# Shaping a minibinder against ribosomal protein bL25

The binder covers a surface of large ribosomal subunit protein bL25, from Pseudomonadota, that spans several strands, their neighbouring loops and an arginine-bearing helix. It is an 81-residue minibinder that makes most of its contacts through its first helix, with others from the following loop and second helix.

Target sequence: MKFNATARSVQGSSASRRLRRAGRVPAIVYGGSAAPLNIELDHNEIYHALRKEEFHASILQMQLDGKEEAVLLRSVQWHAYKPQVLHVDFQRVDANQALHTKVPLHFINGENSPAVKLSSAIISHVVTELEITCLPAALPQYIEVDLGNLLGGGSVHLSDVKLPKGVTYVAHGSDANPVLASALVKGGGAAAADEGGDAAAAETPAA

Starting binder: DERQYARNEMFRLMFRAAVYGDDLAEFREEGDEIALRVLEREIEELRRKLEELERRYPGYANEEMKKARRALDELLRKLRQ

Co-folded model of the target and the binder:
Amino acid sequence: MKFNATARSVQGSSASRRLRRAGRVPAIVYGGSAAPLNIELDHNEIYHALRKEEFHASILQMQLDGKEEAVLLRSVQWHAYKPQVLHVDFQRVDANQALHTKVPLHFINGENSPAVKLSSAIISHVVTELEITCLPAALPQYIEVDLGNLLGGGSVHLSDVKLPKGVTYVAHGSDANPVLASALVKGGGAAAADEGGDAAAAETPAA
Amino acid sequence: DERQYARNEMFRLMFRAAVYGDDLAEFREEGDEIALRVLEREIEELRRKLEELERRYPGYANEEMKKARRALDELLRKLRQ
Repeated sequence: MKFNATARSVQGSSASRRLRRAGRVPAIVYGGSAAPLNIELDHNEIYHALRKEEFHASILQMQLDGKEEAVLLRSVQWHAYKPQVLHVDFQRVDANQALHTKVPLHFINGENSPAVKLSSAIISHVVTELEITCLPAALPQYIEVDLGNLLGGGSVHLSDVKLPKGVTYVAHGSDANPVLASALVKGGGAAAADEGGDAAAAETPAA
Repeated sequence: DERQYARNEMFRLMFRAAVYGDDLAEFREEGDEIALRVLEREIEELRRKLEELERRYPGYANEEMKKARRALDELLRKLRQ
């Protein structure tokens, strides 16, 4: 996808206000070996682009002063209650250098899982996005998490998910295998029986 | 590279702090109390992200992190006046 940008030549304490009055949005491009760059965008153009999922999830071609740069959308600041984009952050992309970003999780087949159908469980999405590293060409728009085999009282961990080719999870602290979703069942009896079945059966008192 | 990632995040935080300064001035001139309260929460969130970044990459603590911290603290002080 492409979008147009113009380099900002003048910065000052009121610069963003003047841009917005002219229908422009302040933005930044950072990363790579080049210095960070202040840019401006057409509000209507970027507003409509931001409504497309593809704009958020793909490598973009920024048209800047007759040149093209590959960038990734990093963040958007919206006005609290007006349909107004306040500012946008982009990160430069190098095809040969791994990037480090968060991608959304899409949970599928939850309603068809044994947890929901057999145990009337409530699916809790513990993690909604996953921090990954990959080369730009391997960047997925999202990662699917299949809940089709999730049992009541059970959980889906990262190790239960097949990551797309070229994508590696970035652990935070010591949690190399986080819980992504869990199935919450009312009442402890069924969960206890399932989890301790082997031990409980072996340890059942003769009384 | 983890050091490059931390450097990129610091630049992003610095530019966000600068734009938030412009937002603060604009919202105050307009008397937009709702936008100012949201802005305060956004700045607090950004400061928490900076603190997390400092803990995660302690060998990168440098002049840029100090500048970002000062900029965010200054914005919060102005908001709370």

All structures and outcomes here are computed predictions, not measurements. Each mutant is built on the best design so far and compared with it, and its changes carry forward only if it ranks higher. Residues belong to the binder unless marked as the target's.

## The target's strands and neighbouring loop

What does R12T+E42P do?

Result: Predicted affinity is lower. R12 originally lies against target Y30 and forms a salt bridge with target D89, while E42 touches target Q77. The mutant cannot be placed reliably on the target. Losing the charge pair or putting proline into the second helix could each be responsible.

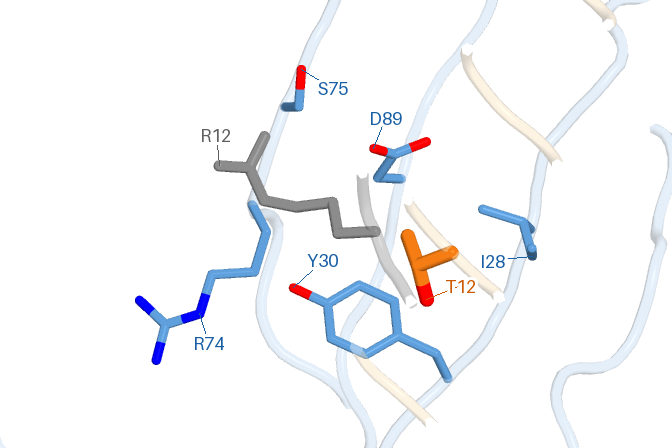
R12T near target Y30 and D89, with the old side chain gray, the new one orange and target residues blue. Each close-up shows one of several predicted models, with close polar atoms joined by dashes; a bond that most other predictions lack is treated as absent in the text.

How does D32R fare in the binder's loop?

Result: A large loss is predicted. D32 rests against target Y81 and hydrogen-bonds to it. A long, positive arginine may be unable to stand in for the short acid, though the mutant's binding position is too uncertain to tell.

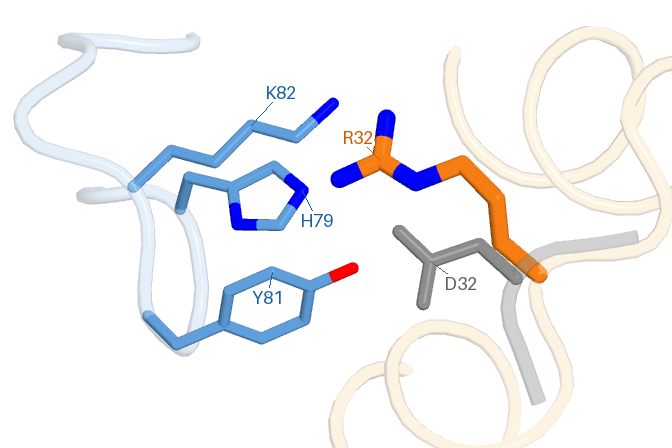
D32R, overlaid on the earlier design's pose, near target H79, Y81 and K82.

What follows from F27W+R56Q?

Result: The pair is predicted to be neutral. W27 keeps phenylalanine's contact with target H79 and also reaches target L86. In the second helix, R56 only grazes the target, and Q56 makes no lasting contact. Touching more surface does not necessarily improve a design.

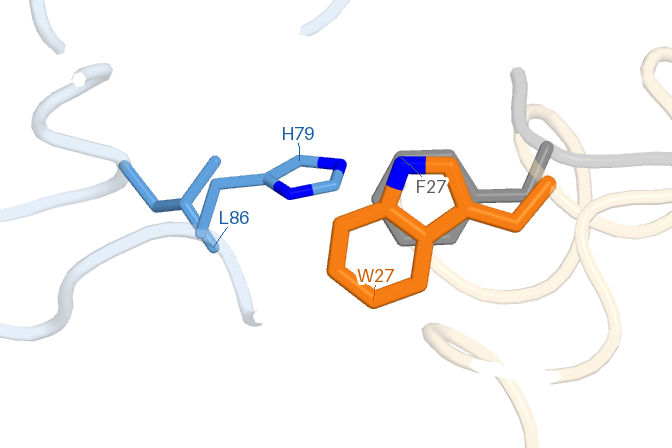
F27W beside target H79 and L86.

Where does Y20R+D32W rank?

Result: It ranks far lower. The changes replace two hydrogen-bonding side chains, Y20 at target Q77 and D32 at target Y81. No dependable bound arrangement emerges, and neither change can be blamed separately.

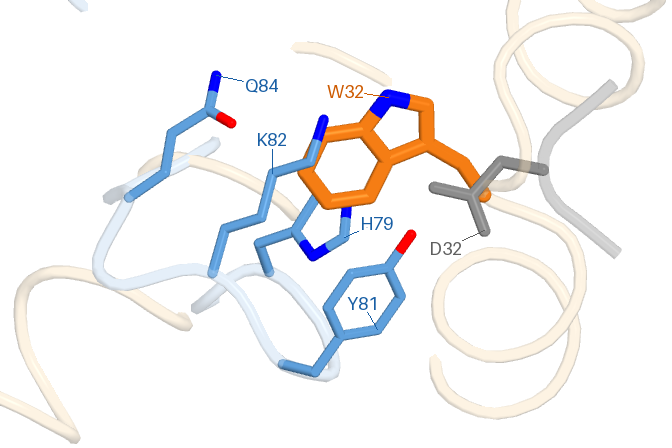
D32W, overlaid on the earlier design's pose, near target H79, Y81, K82 and Q84.

## The middle of the binder's first helix

What happens with D23L?

Result: Predicted affinity is higher, and this mutant becomes the best design so far. D23 forms a salt bridge with target R20, whereas L23 settles against target Q77 and L86 on the strands. Nonpolar contact appears to be worth more here than the charge pair. Elsewhere, R12 gains a hydrogen bond to target S75, while R16 loses contact with target H87 and E42 with target Q77.

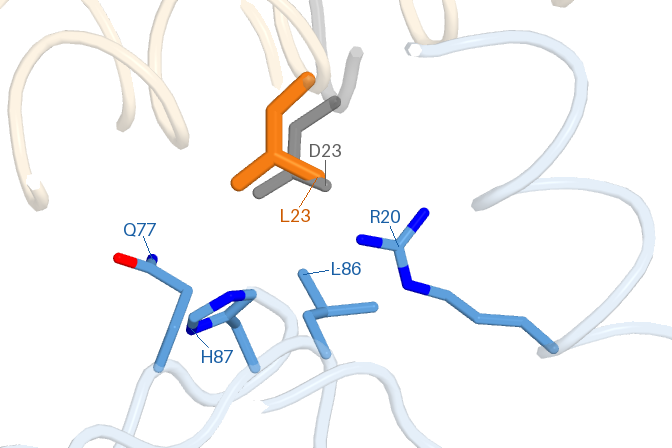
D23L among target R20, Q77, L86 and H87.

With L23 in place, what does V19G do?

Result: It is expected to hurt. V19 sits against target H87, but glycine holds no steady contact, and the hydrogen bond from R12 to target S75 also disappears. Removing the side chain probably costs packing, and glycine may loosen the helix.

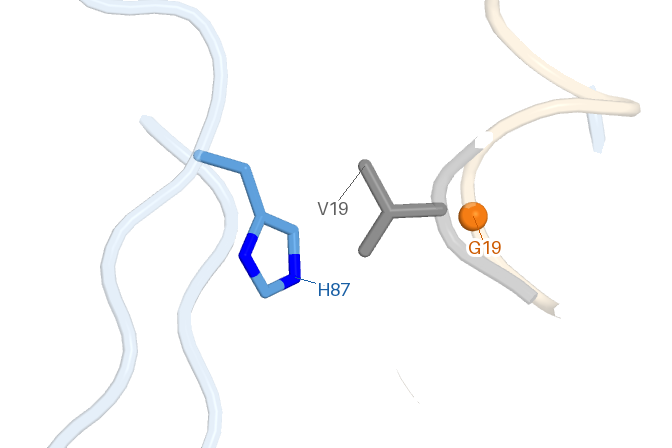
V19G beside target H87.

How does R16L+D32N compare?

Result: Predicted affinity is much lower. R16 hydrogen-bonds to target Q77 and pairs with target D89, while L16 only brushes them. N32 preserves the contacts with target Y81. E9 gains a salt bridge to target R74, but R12 comes close to that same positive charge and loses its bond to target S75. These rearrangements may contribute, although neither change is isolated.

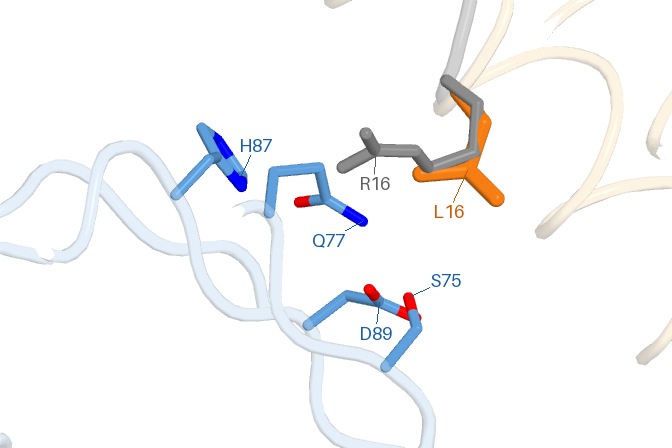
R16L near target S75, Q77, H87 and D89.

What is the effect of Y5A+F27M?

Result: The pair is predicted to be deleterious. Near the start of the helix, A5 gives up tyrosine's contact with target H100. Position 27 touches the target only lightly before and after. The whole binder also shifts, so the missing tyrosine ring is only one possible cause.

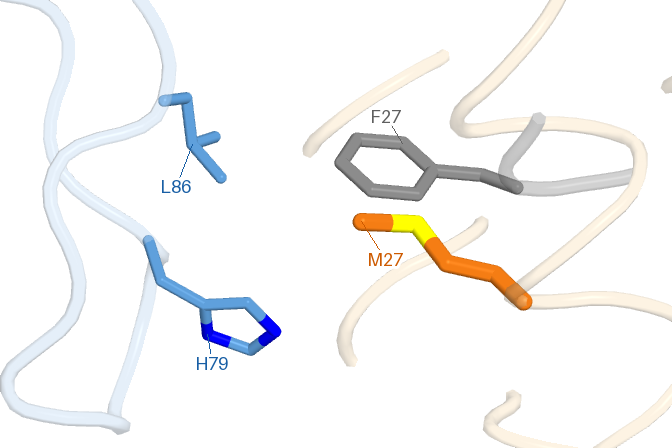
F27M near target H79 and L86.

## The target's helix and adjoining strands

How does F15M+E26Y fare?

Result: It brings a large predicted loss. F15 contacts target I28, Y30 and P36, of which methionine keeps only the first. Y26 still lies against target R17 but lacks glutamate's salt bridge to target R20. Reduced packing and poorer charge matching are both plausible costs.

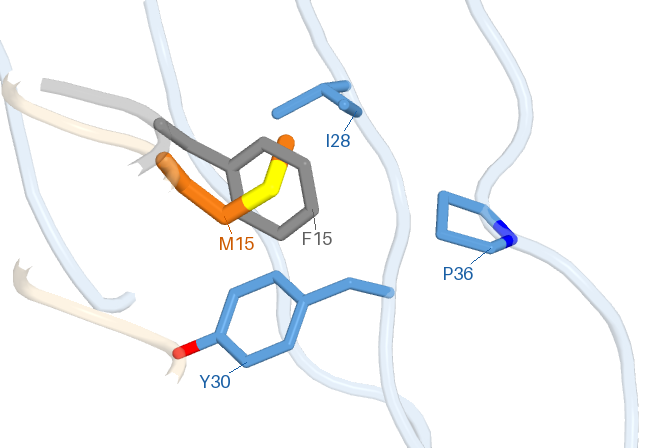
F15M beside target I28, Y30 and P36.

What does E29N do?

Result: Predicted affinity is essentially unchanged. The salt bridge from E29 to target R17 disappears, and asparagine finds no stable partner. That bridge may be dispensable, or rearranged contacts around F15 may offset its loss.

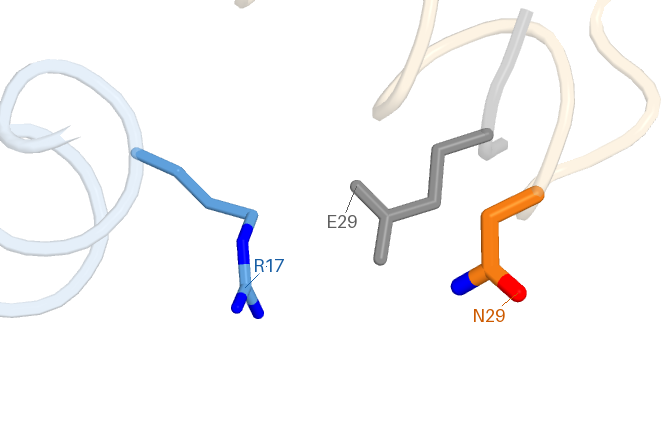
E29N near target R17.

Where does N8T+E26W rank?

Result: It ranks lower. T8 retains little of asparagine's contact with target Q91. W26 spreads over target R17, R20 and L86 but cannot form a salt bridge. An acid may suit these arginines better than a ring does, though both aromatic changes at position 26 come with a second change.

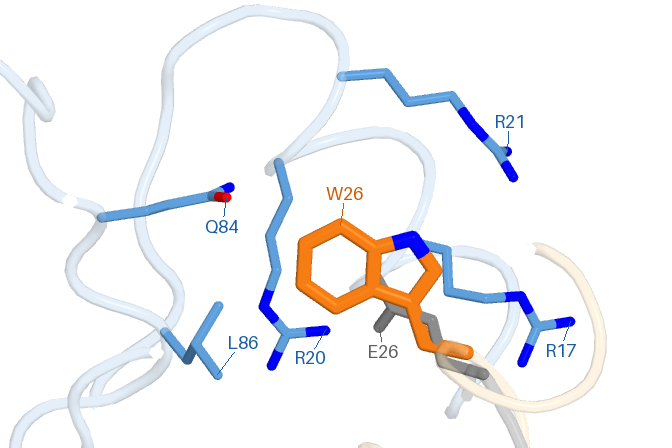
E26W near target R17, R20 and L86.

What follows from F15Y+R16L?

Result: A large gain is predicted, and both changes join L23 in the best design so far. Y15 keeps phenylalanine's contact with target I28, trades target Y30 and P36 for target H87, and hydrogen-bonds to target N38 and H87. Its hydroxyl seems well suited to this partly polar patch. L16 gives up arginine's hydrogen bond and salt bridge and rests against target Q77. Since R16L also occurs in a mutant that ranks far lower, its value may depend on its neighbours, and the credit belongs to the pair.

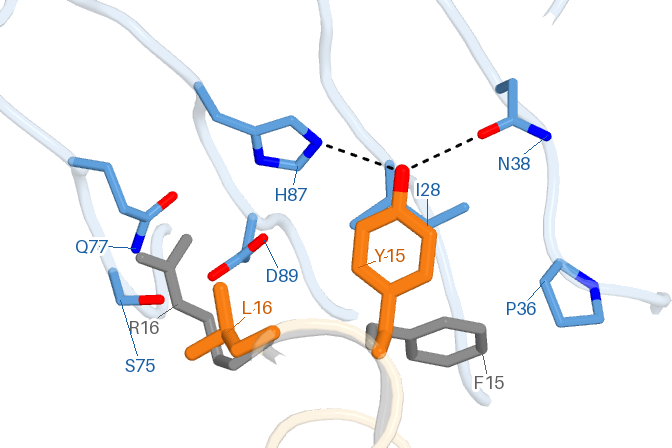
F15Y+R16L among target I28, N38, Q77, H87 and D89.

On this background, what does L16F+F27Y do?

Result: It is predicted to be strongly deleterious. F16 contacts target S75 and D89 in place of target Q77, and Y27 only skims target H79, where F27 sits firmly. Y15 loses its hydrogen bond to target N38, and E30 its salt bridge to target R17. The added bulk may disturb the fit along the helix.

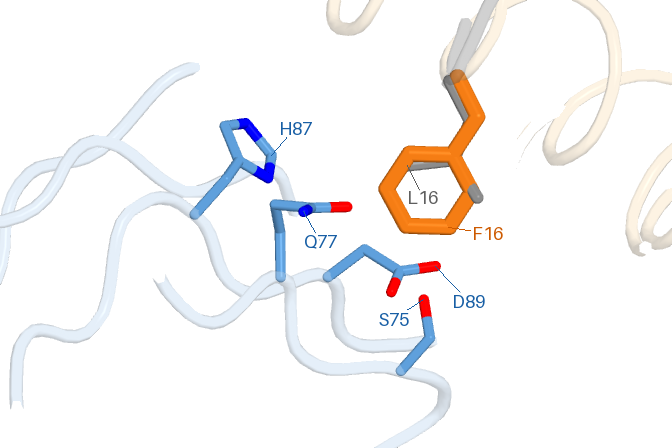
L16F near target S75, Q77, H87 and D89.

## Packing along the binder's helices

How does V19A+I34Y compare?

Result: Predicted affinity is lower. A19 still touches target H87, and Y34, in the second helix, adds target A80 to isoleucine's contact with target Y81. Although other contacts also form, F11 leaves target Y30 and P36, and Y15 loses its bond to target N38. These indirect losses may outweigh the additions.

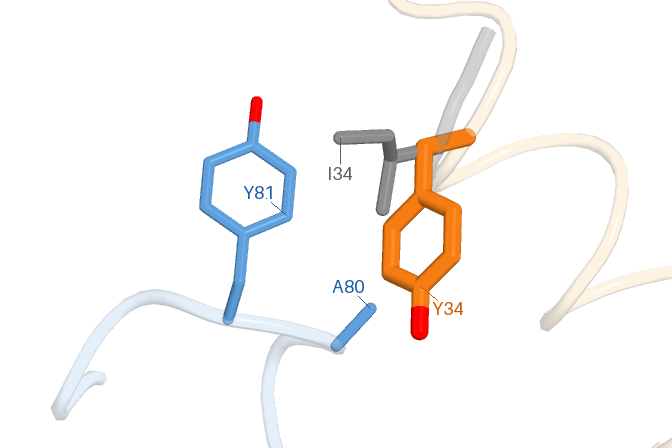
I34Y beside target A80 and Y81.

What happens with L23V?

Result: The change is expected to hurt. Both side chains touch target L86, so the local contacts do not explain the difference, though E30 loses its salt bridge to target R17. Valine's shorter reach and weaker preference for helices are possible reasons.

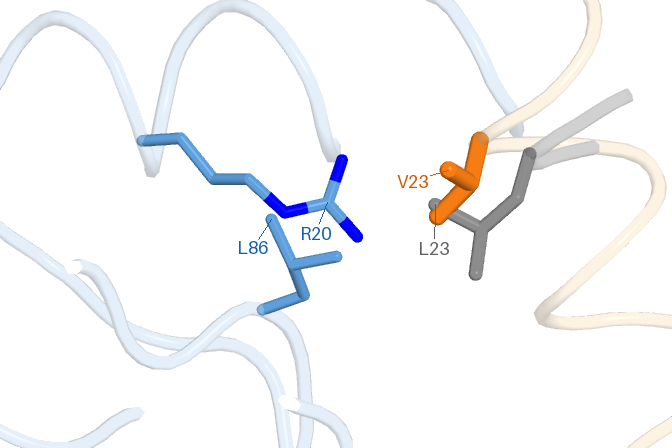
L23V near target R20 and L86.

What is the effect of F11Y?

Result: A loss is predicted. F11 lies against target Y30 and P36, while Y11 keeps only the proline contact. E9 gains a salt bridge to target R74, but Y15 loses its bond to target N38. The added hydroxyl finds no hydrogen-bond partner on the target and may displace the ring.

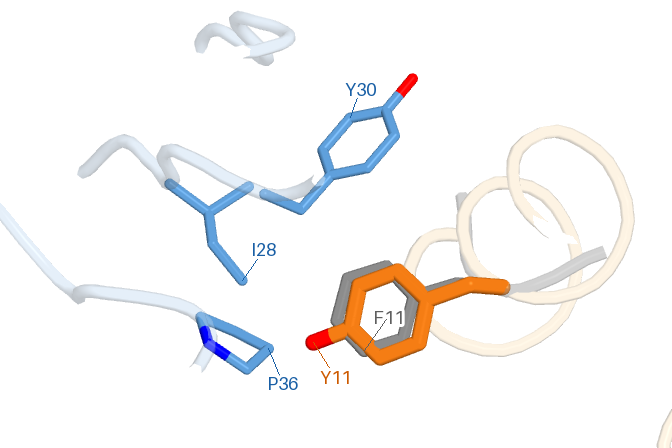
F11Y near target I28, Y30 and P36.

## The start of the binder's first helix

How does Q4R fare?

Result: It is predicted to be neutral. Q4 hardly reaches target Q97, whereas R4 lies against it and forms a hydrogen bond. A polar contact on this target loop may offer little over contact with water.

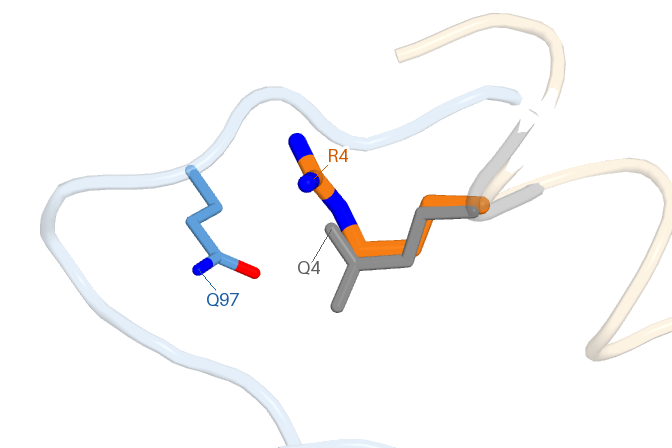
Q4R beside target Q97.

Where does Y5F+V19A rank?

Result: It ranks far lower. F5 and A19 keep their respective contacts with target H100 and H87. Elsewhere D22 gains contacts, while F11 parts from target Y30 and E30 from target R17. The contacts do not clearly account for so large a drop, and neither change is tested alone.

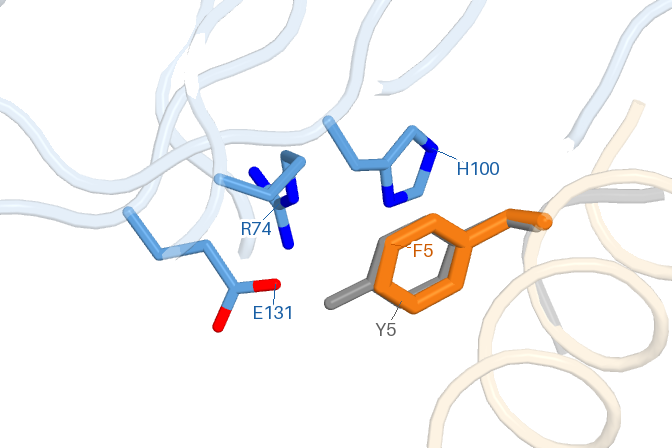
Y5F near target R74, H100 and E131.

## What the bL25 surface wants

The best design overall carries F15Y+R16L+D23L, and its predicted affinity is far higher than that of the starting binder.

Final sequence: DERQYARNEMFRLMYLAAVYGDLLAEFREEGDEIALRVLEREIEELRRKLEELERRYPGYANEEMKKARRALDELLRKLRQ

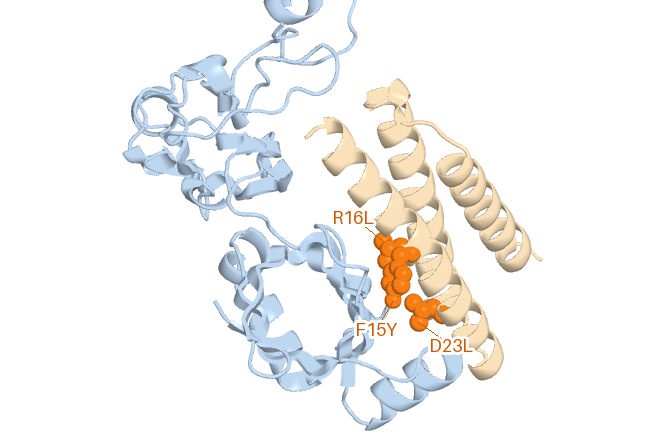
The whole final complex, with the target pale blue, the binder pale orange and the side chains of F15Y+R16L+D23L as orange spheres.

The predictions favor a helix that lays aromatic and medium-sized nonpolar side chains across the target's strands. Single changes support leucine at 23 against target L86, valine over glycine at 19 against target H87, and phenylalanine over tyrosine at 11 against target Y30 and P36. Y15 and L16 are favored together, with the tyrosine hydrogen-bonding to target N38 and H87.

Around this core, the predictions favor keeping D32 at target Y81. Paired changes give less direct support for E26 facing target R17 and R20, R12 near target S75 and D89, Y20 at target Q77 and Y5 at target H100. Positions 4 and 29 tolerate the changes tried, as do 27 and 56 in F27W+R56Q.

The predictions argue against shrinking positions 19 or 23 and against large side chains at 32. Mutants with aromatics at 16 or 26, or proline at 42, also rank lower, though each carries a second change.